# Designing a minibinder against a DUF3303 protein

A lysine near the end of a helix stood out in the binding site of the target, a DUF3303 domain-containing protein from Methanomicrobia. The starting 88-residue minibinder engaged it through a salt bridge, hydrogen bonds and side-chain packing. All structures and outcomes described here were computed, and none was measured in a laboratory.

Target sequence: MTKYLIKWQKNESLMPADPAMMAKLQLSLLEVARANLKSGKMIDWGSYCDASGGYCIVETNESELFDQILKWYPYISFDAKPVLSVDQVIGAIDKAMIESKPK

Starting binder: NPAFAGLTPVQKSFAEDLAIVAADMIDDVAEELGSEEEAAQMEQEALEIVVEVLQENPGEHHMPVLPFLVYERLQRLRRRWRRRARRQ

Predicted starting complex, target first:
Amino acid sequence: MTKYLIKWQKNESLMPADPAMMAKLQLSLLEVARANLKSGKMIDWGSYCDASGGYCIVETNESELFDQILKWYPYISFDAKPVLSVDQVIGAIDKAMIESKPK
Amino acid sequence: NPAFAGLTPVQKSFAEDLAIVAADMIDDVAEELGSEEEAAQMEQEALEIVVEVLQENPGEHHMPVLPFLVYERLQRLRRRWRRRARRQ
Repeated sequence: MTKYLIKWQKNESLMPADPAMMAKLQLSLLEVARANLKSGKMIDWGSYCDASGGYCIVETNESELFDQILKWYPYISFDAKPVLSVDQVIGAIDKAMIESKPK
Repeated sequence: NPAFAGLTPVQKSFAEDLAIVAADMIDDVAEELGSEEEAAQMEQEALEIVVEVLQENPGEHHMPVLPFLVYERLQRLRRRWRRRARRQ
């Protein structure tokens, strides 16, 4: 299990041109996000205030993450980065200090 | 899940994702019903909608499209059961 920071973005060229259809699509996608937050499939979700895209935080493995990315392709694109907790970073620094100490 | 027995492995993967959406959409109505038997019936009907959409669209393997297709049917299910709950 790895924590990922994911940036999501809609492919605007594939979105419906009809405003009523677009509104229905947007509401269905927001329900997916809410459901995934409530179930714990996502840790966090947010939309940027300028409507350019957003982020989410998930904890999963690489193959499961890629399977999800492919389910949304090409309508939603993702930039996914594995991230460390503050304690993991502290631990890595402490380990590096120990190994580099002179005899 | 028994409701998903007739689905292909790819369809089962989407059904699992869509079942999370279905559960969230009906959860408040399930509490409003106050009956475990009625809540279980509504939940089963919601899963049947997910399965029906997948079986009616066997070549459709995209999350934006599949949630869009089930959302309106789940909304109609939700409205029907909420009306029943409020008559009691």

That lysine, the target's Lys71, met both helix 1 and helix 3 of the binder. Each trial made one or more swaps in the baseline, the best binder up to that point, and was judged against it.

## Helix contacts around the target's Tyr75 and Val32

The first trial put proline in place of Val65, which rested on the target's Tyr75. The variant was a far poorer predicted binder. Pro65 kept that contact and reached the target's Leu25, but the binder's Ser13 and Met63 lost backbone hydrogen bonds to the target's Lys71, suggesting that the rigid ring altered the seating.

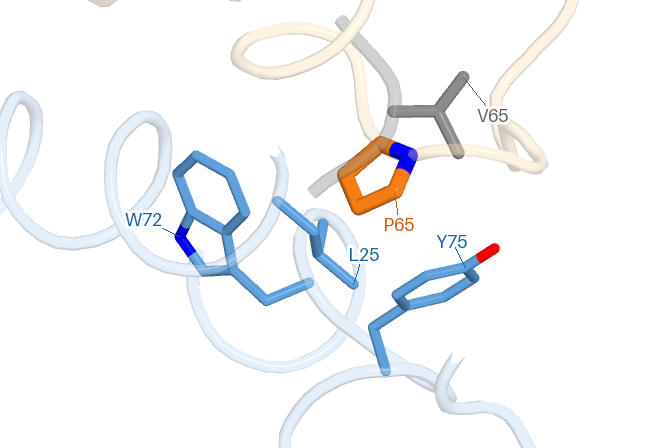
Proline (orange) in place of Val65 (gray), with the target's Leu25, Trp72 and Tyr75 in blue. Throughout, dashed lines are the polar contacts of just the one model drawn; the text follows the consensus of the predictions, so the two can differ.

In helix 1, leucine was tried in place of Val21, which lay against the target's Val32. This gave a much poorer predicted binder, with no reliable placement on the target. The longer side chain may not have fitted between the helices.

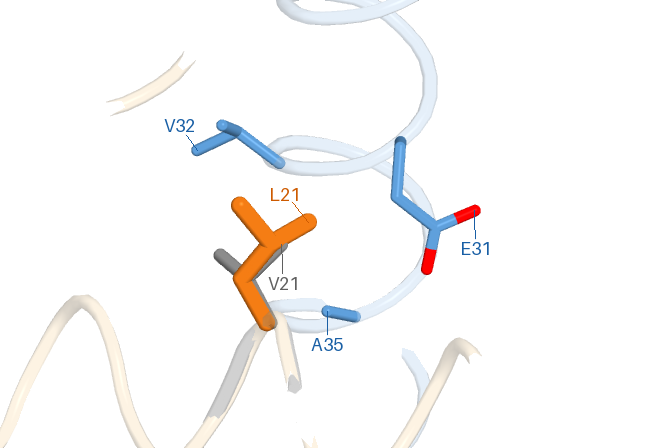
Leucine in place of Val21, overlaid on the baseline pose beside the target's Glu31, Val32 and Ala35.

Phenylalanine went in place of Pro64, which touched the target's Trp72 and Tyr75 from the start of helix 3. Predicted binding was about unchanged, and the swap was not kept. The ring reached the target's Met15, Leu25, Leu29, Tyr75 and Ile76, but contacts lost by the binder's Val65 and Tyr71 may have offset this broader packing.

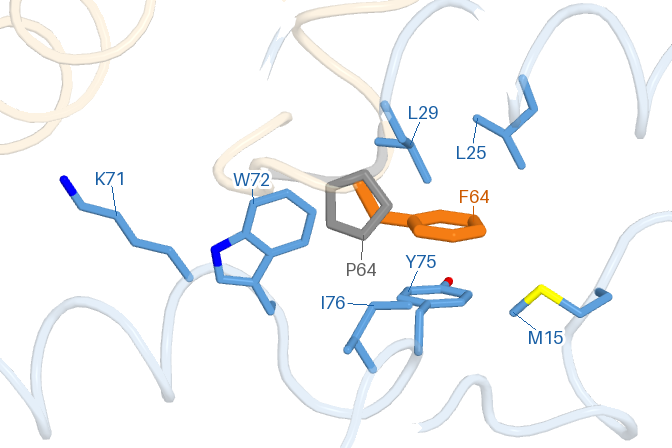
Phenylalanine in place of Pro64, among target residues including Met15, Leu25, Leu29 and Tyr75.

## The charged edges of the site

The next trial combined methionine in place of Phe14, leucine in place of Asp24 and arginine in place of Glu72. Phe14 had leaned on the target's Lys71, and Glu72 had grazed its Lys24. Asp24 had formed salt bridges with the target's Arg34 and Lys38, beside its Ala35 and like-charged Glu31. The result was a far poorer predicted binder that could not be placed with confidence. Losing the salt bridges may have mattered, although no swap was isolated.

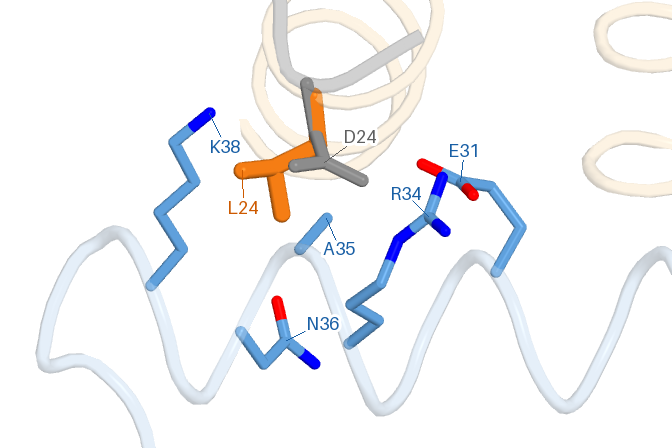
Leucine in place of Asp24, overlaid on the baseline pose near the target's Glu31, Arg34 and Lys38.

Tryptophan in place of the same Asp24 came with glutamine in place of Asp17 and tyrosine in place of His62. Asp17 had paired with the target's Lys41 and Lys71 and hydrogen-bonded to its Gln68, while His62, in a loop, had met the target's Tyr73 backbone and Tyr75. This too was a much poorer predicted binder, of uncertain orientation. Lost charge pairs and added bulk were both plausible causes.

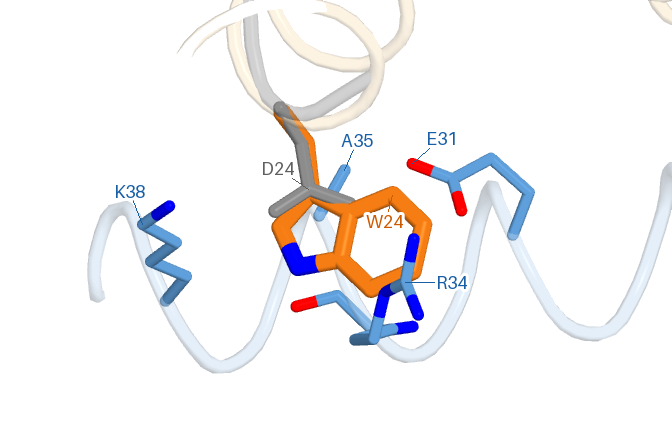
Tryptophan in place of Asp24, superimposed on the baseline pose by the target's Arg34, Ala35 and Lys38.

Proline was then tested in place of Glu72, which only brushed the target's Lys24. A far poorer predicted binder resulted, without a dependable pose. The swap removed a negative charge near that lysine and probably also distorted helix 3.

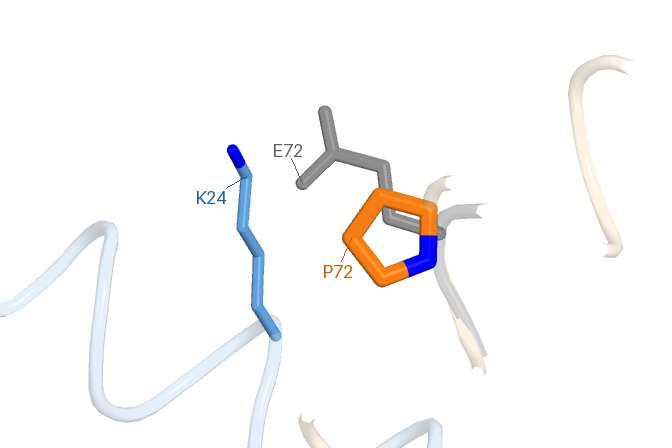
Proline in place of Glu72, overlaid on the baseline pose with the target's Lys24.

Valine in place of Asp24 changed only the partner of the target's Arg34 and Lys38. It made a much poorer predicted binder. Val24 sat further along the target helix, against Leu27, Ser28 and Glu31, with a backbone hydrogen bond to the target's Lys24. The binder had apparently shifted once this position lost its polar side chain.

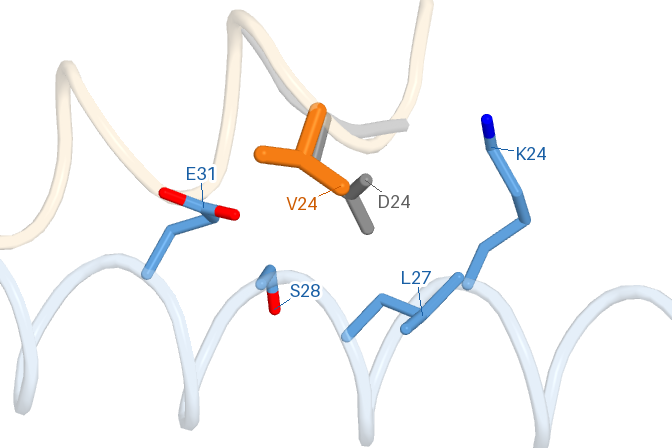
Valine in place of Asp24, with the old binder laid onto the new pose beside the target's Lys24, Leu27, Ser28 and Glu31.

Another trial introduced glutamate in place of Asp17, arginine in place of Glu43 and glutamate in place of Val65. Asp17 had bridged the target's Lys41 and Lys71, and Val65 had touched its Tyr75, whereas Glu43 in helix 2 had no lasting contact. The design was a far poorer predicted binder, with its placement unresolved. A longer acid may have fitted the lysines badly, or a charge may have been costly against the tyrosine.

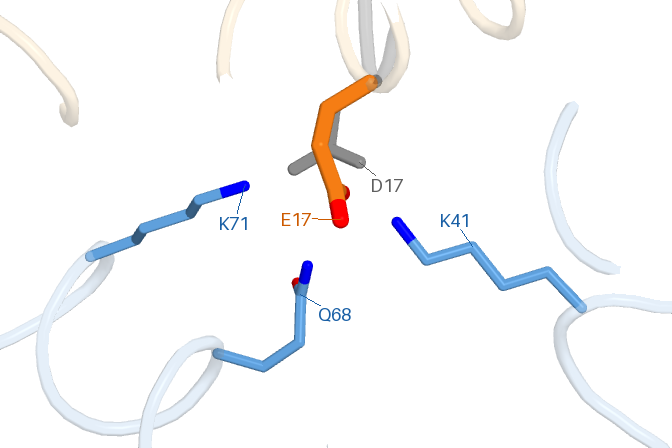
Glutamate in place of Asp17, overlaid on the baseline pose with the target's Lys41, Gln68 and Lys71.

## Along the target helix from Met21 to Lys38

Arginine in place of Gln55, proline in place of Val65 and leucine in place of Phe68 were tested together. Gln55 had made no steady contact, Val65 had met the target's Tyr75, and Phe68 had covered the target's Met21, Lys24 and Leu25. The combination was a better predicted binder and became the baseline. Leu68 lay on the target's Lys24, Leu25 and Ser28, Pro67 gained the target's Leu29, Pro65 stayed on the tyrosine, and Arg55 found no steady partner. Since Pro65 alone had been strongly unfavorable, context mattered. Perhaps the smaller leucine let helix 3 settle, though no single swap could be credited.

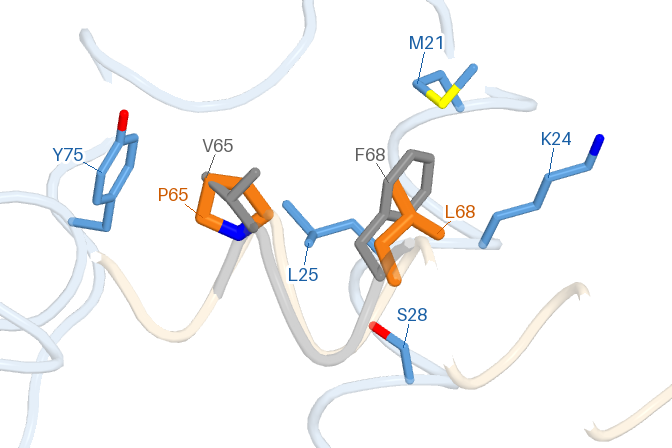
Leucine in place of Phe68 and proline in place of Val65, with the target's Met21, Lys24, Leu25, Ser28 and Tyr75.

On this baseline, phenylalanine went in place of Glu72, still in marginal contact with the target's Lys24. It yielded a far poorer predicted binder and no trustworthy pose. As with proline here, an acid near the lysine was lost, so that charge may have mattered more than the faint contact implied.

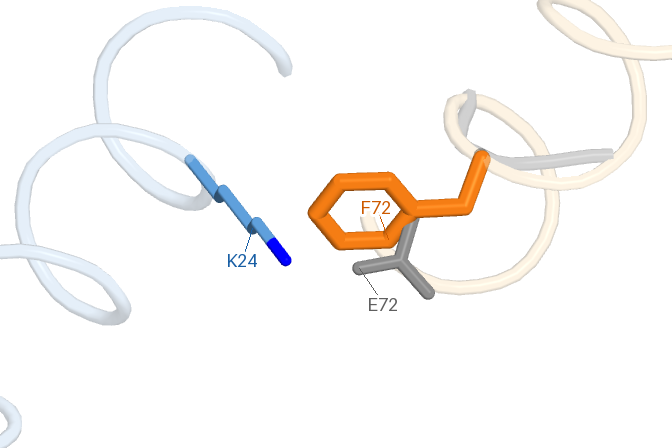
Phenylalanine in place of Glu72, superimposed on the baseline pose near the target's Lys24.

Next came arginine in place of Asp24, asparagine in place of Met25 and valine in place of Tyr71. Asp24 had paired with the target's Lys38, Met25 had touched its Glu31, and Tyr71 had spanned its Leu27, Ser28 and Glu31. This much poorer predicted binder had no clear docking position. Repulsion from the target's basic residues or reduced packing could have been responsible.

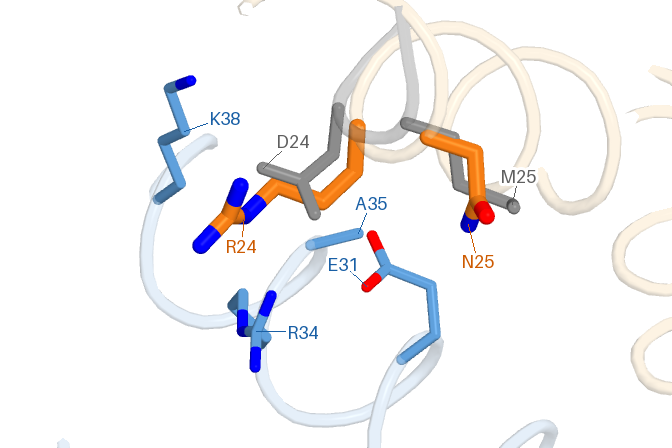
Arginine in place of Asp24 and asparagine in place of Met25, overlaid on the baseline pose by the target's Glu31, Arg34 and Lys38.

Arginine was then put in place of His62, Leu68 and Tyr71 at once. The histidine had met the target's Tyr73 and Tyr75, and the others had lined the target helix between Lys24 and Glu31. The variant proved a far poorer predicted binder, with no reliable arrangement. Three long, positive side chains probably suited a largely nonpolar patch flanked by lysines badly.

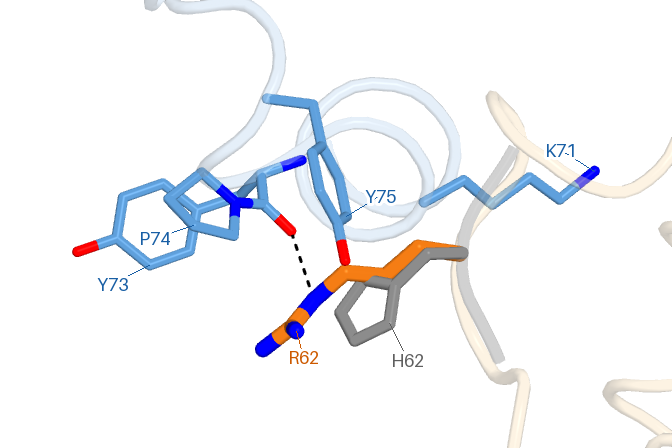
Arginine in place of His62, with the target's Lys71, Tyr73, Pro74 and Tyr75.

Serine was tried in place of Asp24, which touched the target's Arg34 and Ala35, paired with its Lys38 and remained near its Glu31. This produced a better predicted binder and was carried forward. Ser24 kept the alanine contact and hydrogen-bonded to the lysine, while the binder's Val21 gained the target's Glu31 and Ala35. Serine plausibly relieved charge repulsion while preserving a polar link that valine's side chain could not make.

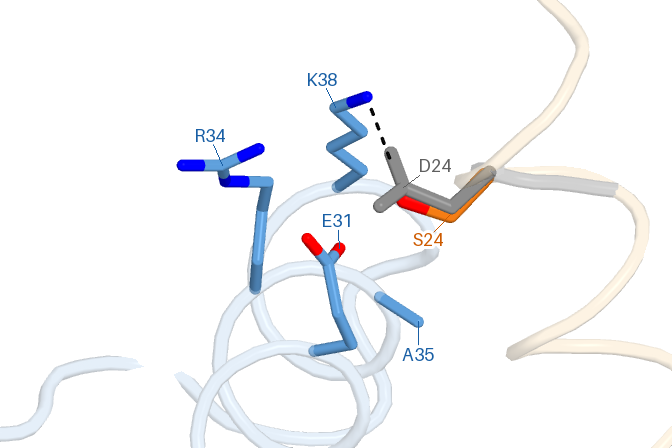
Serine in place of Asp24, with the target's Glu31, Arg34, Ala35 and Lys38.

## The rim and center of the interface

Helix 1 received asparagine in place of Ser13, arginine in place of Ile20 and tyrosine in place of Asp27. The originals had engaged the target's Lys71, Ala35 and Lys38, respectively. Together the swaps made a much poorer predicted binder. Asn13 kept a hydrogen bond to the target's Lys71 but lost the backbone one, and Tyr27 scarcely reached its Lys38. Arg20 bonded to the target's Asn36 but approached its Lys41, so repulsion may have compounded the lost salt bridge.

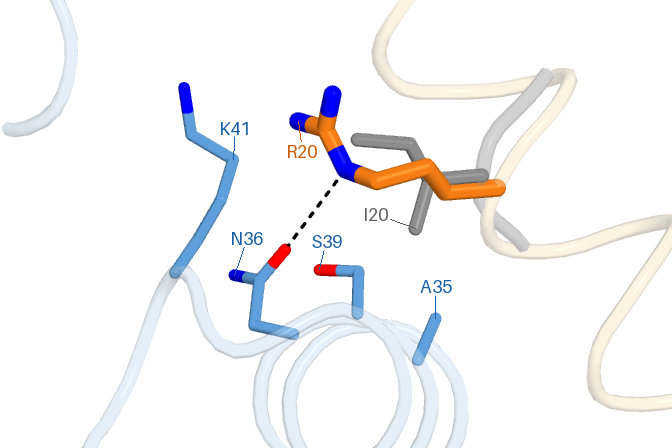
Arginine in place of Ile20, with the target's Ala35, Asn36, Ser39 and Lys41.

Tyrosine in place of Trp81 altered a helix 3 position with no steady target contact. The variant was an essentially equivalent predicted binder, and the baseline stood. Tyr81 also lay clear of the target, which probably explained the indifference.

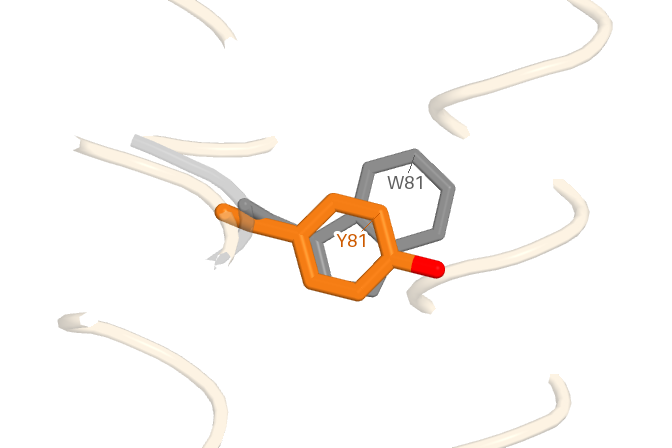
Tyrosine in place of Trp81, with no target residue near enough to draw.

Phenylalanine in place of Asp17 was combined with alanine in place of Asp27 and proline in place of Met63. Between them, the aspartates had paired with the target's Lys38, Lys41 and Lys71. Met63 had rested on the target's Lys71 and Trp72, bonding to the former backbone to backbone. The outcome was a far poorer predicted binder whose position was uncertain. Removing the salt bridges was a likely cause, and proline may also have disturbed the backbone bond.

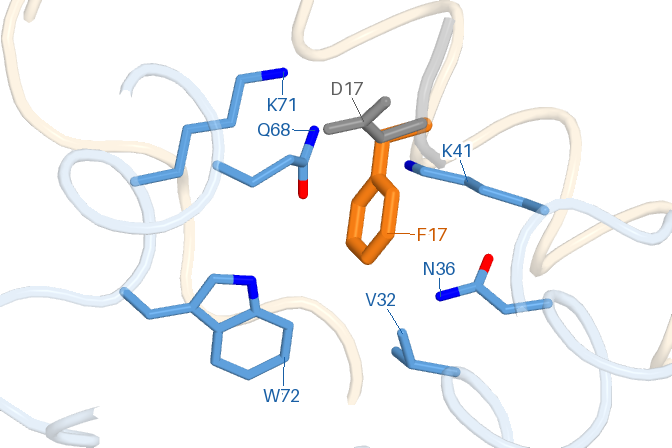
Phenylalanine in place of Asp17, overlaid on the baseline pose among the target's Lys41, Gln68, Lys71 and Trp72.

Threonine went in place of Pro67, which sat against the target's Leu29 and Val32. A better predicted binder emerged, and the swap was kept. Thr67 retained both contacts and added the target's Ser28. The binder's Pro64 now reached the target's Leu29, and the binder's Tyr71 and Glu72 closed onto the target's Lys24. Removing a proline may have let helix 3 lie more snugly.

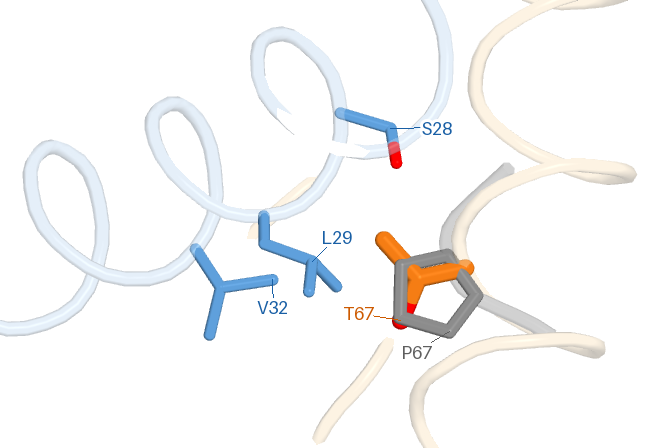
Threonine in place of Pro67, with the target's Ser28, Leu29 and Val32.

## The interface as a whole

The best design carried Ser24, Arg55, Pro65, Thr67 and Leu68. It was a far better predicted binder than the starting design, with a confidently modelled interface.

Final binder: NPAFAGLTPVQKSFAEDLAIVAASMIDDVAEELGSEEEAAQMEQEALEIVVEVLRENPGEHHMPPLTLLVYERLQRLRRRWRRRARRQ

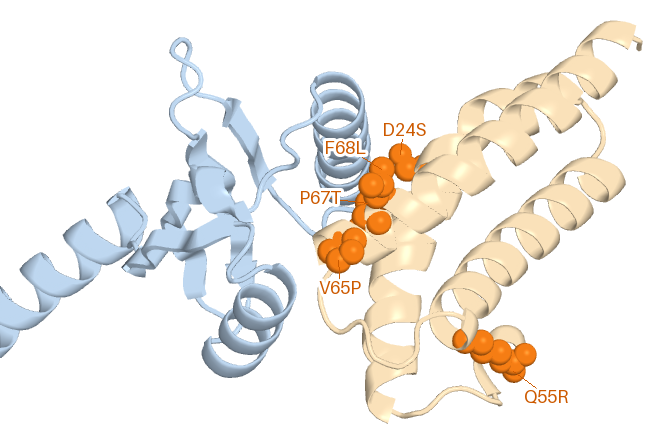
The whole final complex, with the target pale blue, the binder pale orange and side chains that differ from the start as orange spheres.

On helix 1, the predictions favored short polar partners for the target's lysines: Ser13 for Lys71, Asp17 for Lys41 and Lys71, and Ser24 and Asp27 for Lys38. The binder's Phe14, Ile20, Val21 and Met25 supplied the packing, with valine preferred to leucine at position 21. Around helix 3, the binder's His62, Met63, Pro64 and Pro65 fitted the target stretch from Lys71 to Tyr75, though position 64 also accepted phenylalanine and Pro65 was favored only alongside other swaps. The uncharged Thr67, Leu68 and Tyr71 lined the target helix, and Glu72 ended in a salt bridge with the target's Lys24.

The predictions disfavored hydrophobic or bulky residues at binder position 24, and proline or phenylalanine at 72. On the weaker evidence of combined swaps, they also argued against replacing Asp17 or Asp27, or putting charges on the packing face of helix 3.